An antibody Fv against an Alteromonadales aspartate racemase

The binder covered a surface of the aspartate racemase where helices and loops present small alanines and glycine, exposed hydrophobic side chains and charged groups, including arginines.

Target sequence: MRTRNTINFIIDKYKAAGATSIIPCNSVRFVSDFIGELPERWESYDRDKLIKAVREICELGVTKGKLKRKREKNSKGYIYLIIS

Starting design: VH: EVQLQESGPSLVKPSQTLSLTCSVTGDSLKSLSLSWIRKFPGNKLEYMGYIFNESSIEYHPSLKSRISITRDTSKNQYYLQLNSVTTEDTATYYCARWMFDYWGQGTSVTVSS VL: DIVLTQSPATLSVTPGDSVSLSCRASQSIYHFLHWYQQKSHESPRLLIKYASGQHSGIPSRFSGSGSGTDFTLSINSVETEDFGMYFCQQAIDDFTTFGGGTKLEIK

All structures and binding outcomes here were predicted from models of the complex, and none was measured. Residues are numbered sequentially along each chain, with HC and LC marking the binder's heavy and light chains; unprefixed residues belong to the target.

The first variant combined HC S35A and LC Y50R. The serine grazed R29, and the tyrosine, in CDR-L2, lay against A17, G18 and A19. Put simply, the pair was predicted to make the binder stick far less tightly than the starting design. No reliable pose emerged, and neither mutation could be blamed individually.

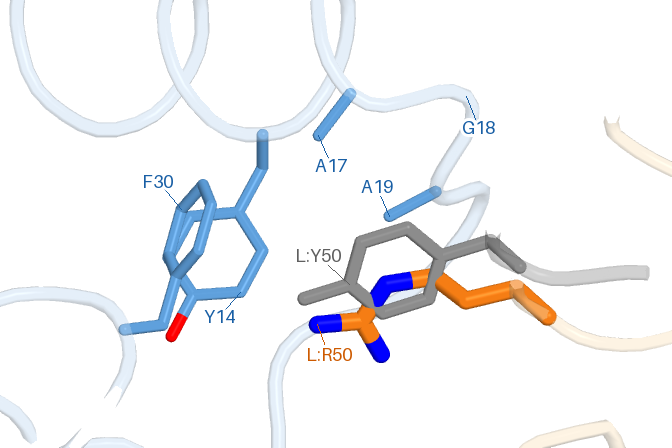
LC Y50R near target Y14, A17, G18, A19 and F30, with the old side chain gray, the new one orange and target residues blue. Dashes in these pictures mark polar contacts in a single prediction; only those that persist from model to model count as bonds in the text.

LC D93H and LC D94W altered CDR-L3. Both aspartates hydrogen-bonded to R29 through their backbones, and LC D94 formed salt bridges with R29 and R47. After these mutations, the binder was predicted to bind more loosely. The histidine only brushed N26 and R29, while the tryptophan kept the backbone bond without the salt bridges. Losing negative charge beside the arginines was a plausible cause.

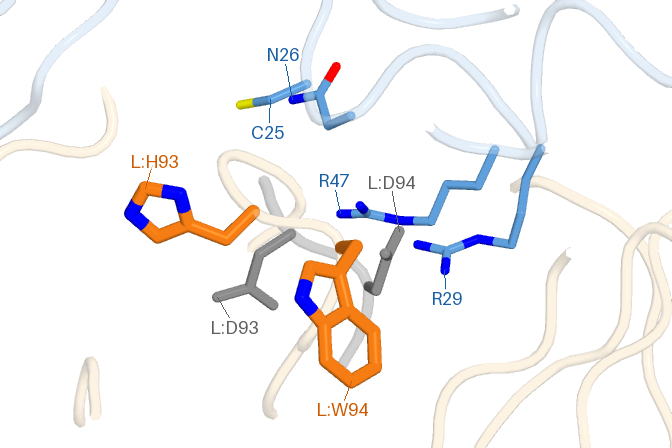
LC D93H and LC D94W near target C25, N26, R29 and R47.

LC F32I replaced a CDR-L1 phenylalanine resting on I23. Given this mutation, the variant was expected to fall short of the starting design in binding. Isoleucine still met I23, so the contacts alone did not explain the loss; a flat ring may fill the space better than a branched chain.

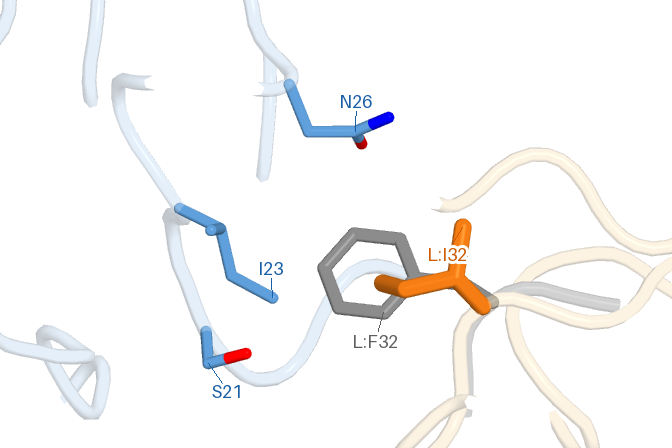
LC F32I near target S21, I23 and N26.

LC Y30Q changed a nearby tyrosine that hydrogen-bonded to E72 and leaned on I79. The modelled complex was about as stable as before. Glutamine only skimmed S21, I23 and I79, suggesting that the tyrosine's contacts contributed little. The starting sequence remained the working design.

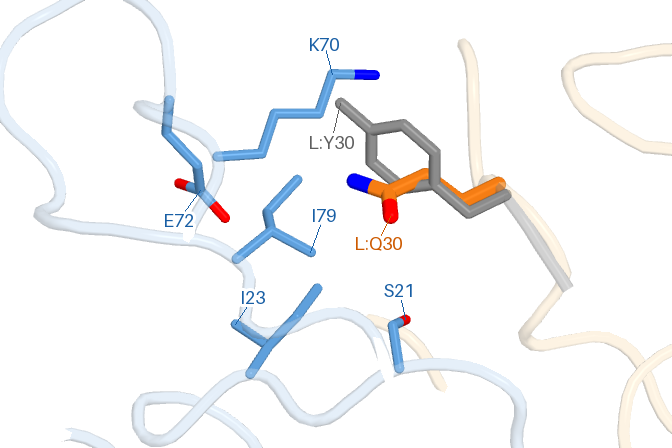
LC Y30Q near target S21, I23, K70, E72 and I79.

LC D93S removed an aspartate whose link to R29 ran through its backbone. Put simply, it was predicted to make the binder stick more tightly, and it entered the working design. Serine made only glancing contact with R29, so no new bond explained the gain. A small neutral residue may avoid the cost of placing an unpaired charge at the interface.

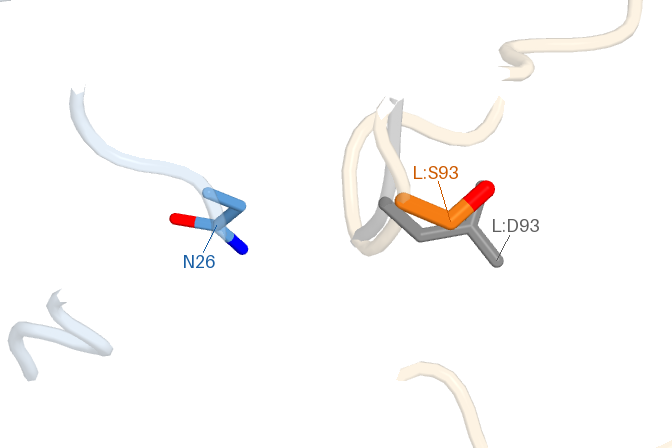
LC D93S near target N26.

HC F52G stripped the side chain from a CDR-H2 residue that pressed against S32, I35 and L50. Afterward, the binder was predicted to bind far more loosely, and the model gave no dependable pose. Glycine probably left this hydrophobic patch uncovered and may also have loosened the loop.

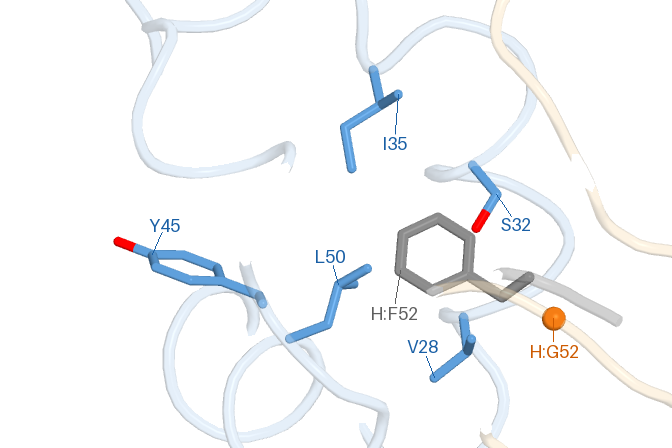
HC F52G near target V28, S32, I35, Y45 and L50.

LC Y50L was paired with LC D94W. The tyrosine covered A17 through A19, while the aspartate held R29 by a backbone bond and R47 by a salt bridge. The variant was expected to fall far short of the working design in binding. No trustworthy pose was found; losing the ring, the charge or both could have been responsible.

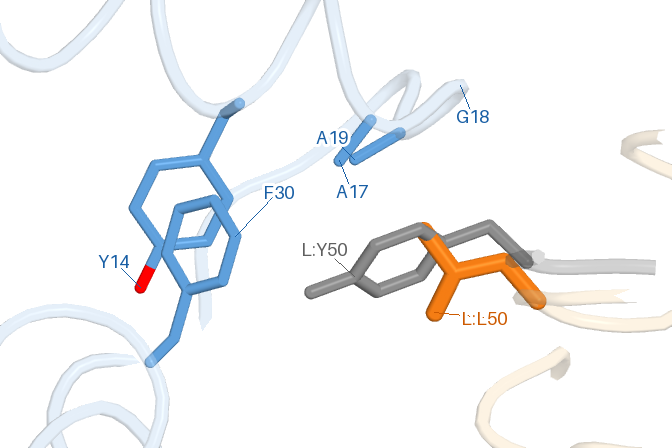
LC Y50L near target Y14, A17, G18, A19 and F30.

HC E54S and LC G53T came next. The glutamate had no persistent target contact, and the glycine scarcely reached G18. Together they were predicted to stabilize the complex, and both were carried forward. The serine remained out of steady contact, but threonine settled against G18. Elsewhere, HC S31 gained a hydrogen bond to D33, and HC L32 met I35 and E43. Added packing or removal of an acid may have helped, but their shares could not be separated.

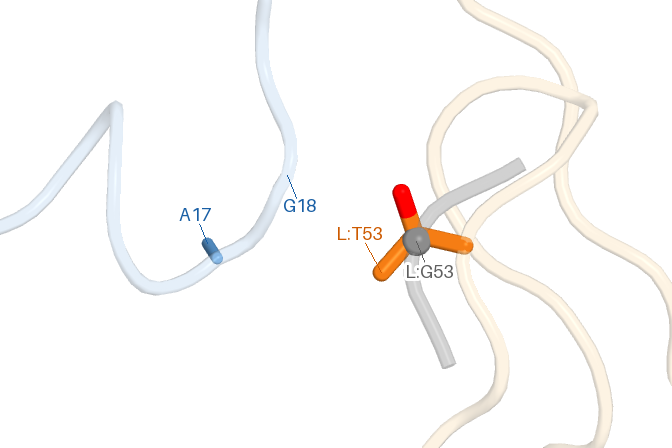
LC G53T near target A17 and G18.

LC I92Y and LC D94E returned to CDR-L3. The isoleucine touched I23 and bonded through its backbone to N26; the aspartate still held R29 and R47. Put simply, the pair was predicted to tighten binding, and both joined the working design. Tyrosine kept the old contacts, packed against E72 and hydrogen-bonded to E72 and N74, while glutamate preserved the aspartate's interactions. HC E58 gained a salt bridge to R29, although CDR-H2 lost some contact with D46 and R47. The tyrosine's reach and hydroxyl offered a plausible explanation, but neither mutation was tested alone.

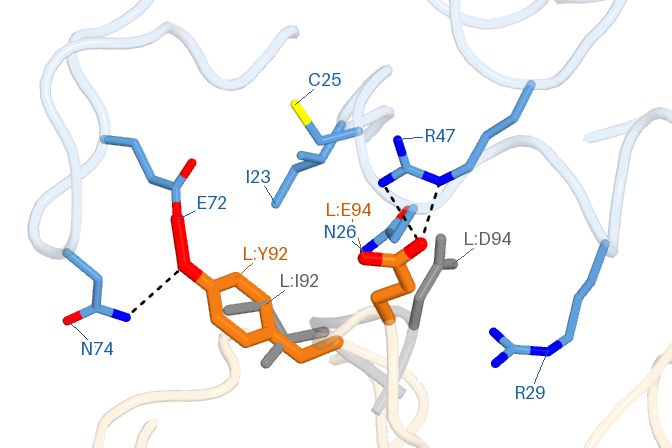
LC I92Y and LC D94E near target I23, C25, N26, R29, R47, E72 and N74.

LC Y50H put a smaller ring in place of the tyrosine over A17, G18 and A19. After this mutation, the binder was expected to bind far more loosely. Histidine retained those contacts and even added a hydrogen bond to the A17 backbone, so the contacts did not account for the result. This stretch of small residues may need tyrosine's broad face.

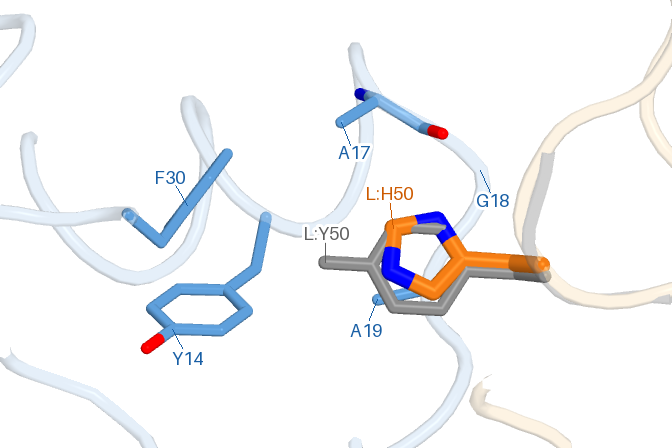
LC Y50H near target Y14, A17, G18, A19 and F30.

HC F52L replaced the phenylalanine, which now touched V28, S32, R47 and L50. The variant was expected to roughly equal the working design in binding and was not kept. Leucine packed only against V28, and HC E58 traded its R29 salt bridge for packing on R47. Compared with glycine, this suggested that the position needed hydrophobic bulk but not necessarily a ring.

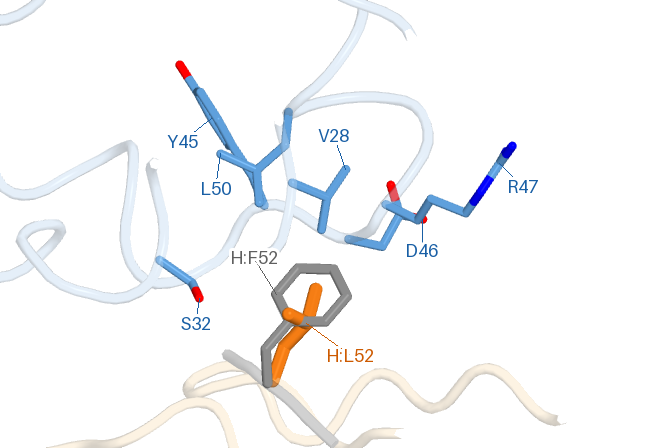
HC F52L near target V28, S32, Y45, D46, R47 and L50.

HC S31F was combined with LC Y50L. The serine, in CDR-H1, bonded to the S32 backbone and touched D33; the tyrosine lay over A17 through A19. The predicted outcome was a greatly destabilized complex. Phenylalanine reached I35 and G36 instead, and leucine still covered the tyrosine's patch. Neither was isolated, but every variant lacking LC Y50 had fared much worse, pointing to its loss as a likely cause.

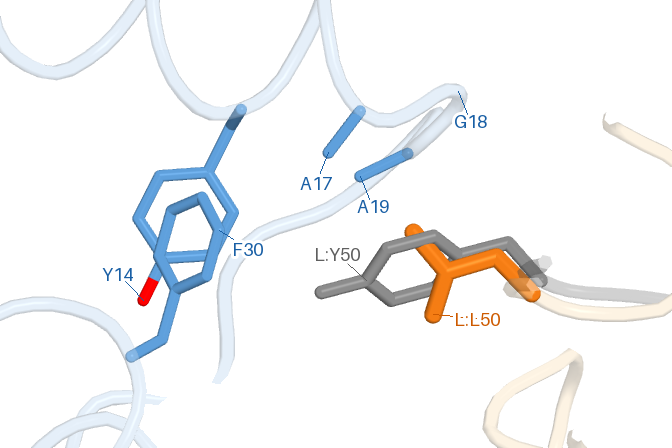
LC Y50L near target Y14, A17, G18, A19 and F30.

LC T53Y enlarged the threonine resting on G18. Put simply, the binder was predicted to stick about as before, and threonine stayed. Tyrosine reached A17 as well, while HC S31 lost its bond to S32. The position seemed to have room for bulk without rewarding it.

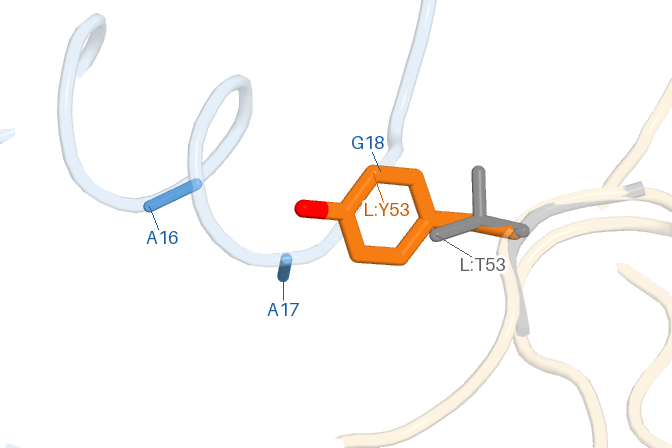
LC T53Y near target A16, A17 and G18.

HC N53G removed an asparagine that touched E43 and hydrogen-bonded to the Y45 backbone. Afterward, the binder was predicted to bind much as before, and the mutation was set aside. Glycine hardly reached E43, but HC S56 took over the bond to Y45, which may have compensated.

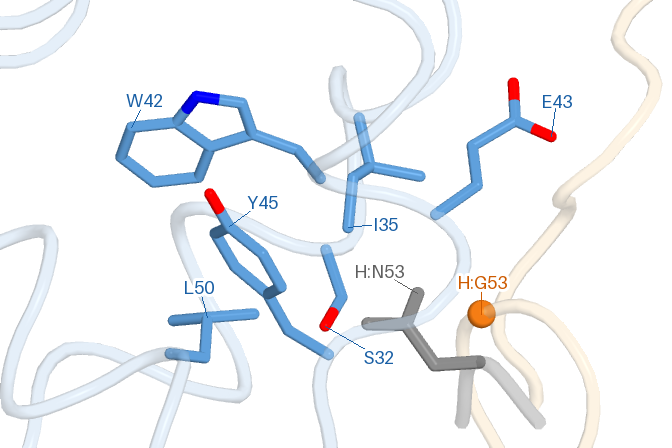
HC N53G near target S32, I35, W42, E43, Y45 and L50.

LC Y30I came with LC H31N. The tyrosine now touched E72 and I79 and bonded to the K73 backbone, while the histidine grazed T20. The variant was expected to roughly match the working design in binding, and neither mutation was retained. Isoleucine kept only I79, and asparagine bonded to the G18 backbone. As with glutamine earlier, the tyrosine appeared replaceable.

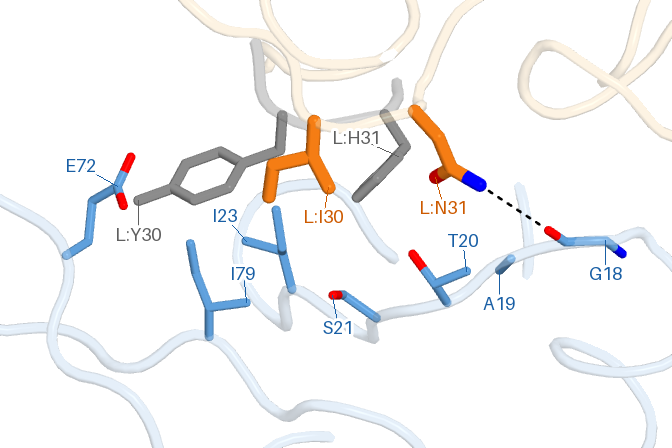
LC Y30I and LC H31N near target G18, A19, T20, S21, I23, E72 and I79.

HC S31V and LC F32D replaced the serine against S32 and D33 and the phenylalanine on I23. The pair was predicted to destabilize the complex. Neither new residue held a steady target contact, although HC R97 gained a salt bridge to D33. Aspartate is a poor partner for isoleucine, so lost packing on I23 probably contributed, though the valine could have mattered too.

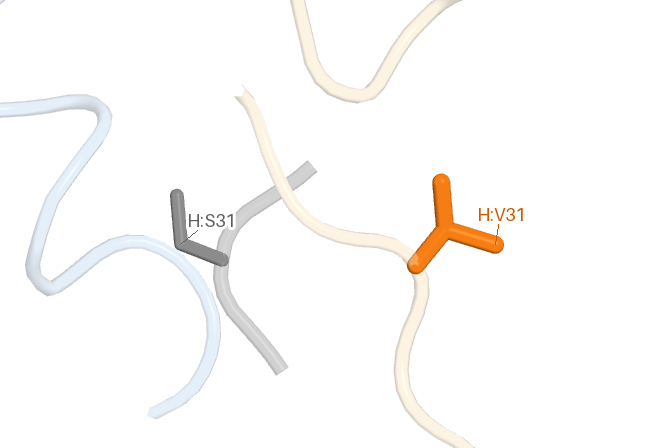
HC S31V, with the old binder laid onto the new pose and no target residue close enough to be drawn.

The best design overall carried HC E54S, LC G53T, LC I92Y, LC D93S and LC D94E. It had a confidently modelled interface and was predicted to bind far better than the start.

Final design: VH: EVQLQESGPSLVKPSQTLSLTCSVTGDSLKSLSLSWIRKFPGNKLEYMGYIFNSSSIEYHPSLKSRISITRDTSKNQYYLQLNSVTTEDTATYYCARWMFDYWGQGTSVTVSS VL: DIVLTQSPATLSVTPGDSVSLSCRASQSIYHFLHWYQQKSHESPRLLIKYASTQHSGIPSRFSGSGSGTDFTLSINSVETEDFGMYFCQQAYSEFTTFGGGTKLEIK

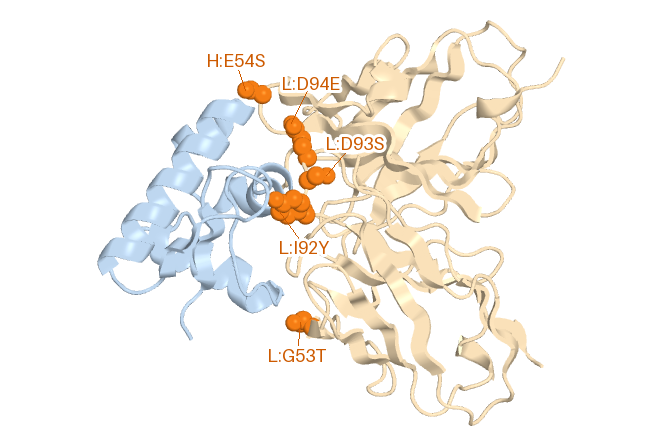
The final complex, with the target pale blue, the binder pale orange and side chains that differ from the start as orange spheres.

For this target, the predictions favored tyrosine at LC 50 over A17 through A19, phenylalanine at LC 32 against I23, and a substantial hydrophobic side chain at HC 52 near V28. They favored a small neutral residue at LC 93, an acid at LC 94 facing R47, and, alongside glutamate there, tyrosine at LC 92 reaching E72 and N74. Serine at HC 54 and threonine at LC 53 were favored as a pair. HC W98 and HC M99 covered F30 but were never varied, while LC 30 and HC 53 tolerated change. The changes to avoid were replacing the rings at LC 50 or LC 32, cutting HC 52 to glycine, and probably exchanging the LC 94 acid for uncharged bulk.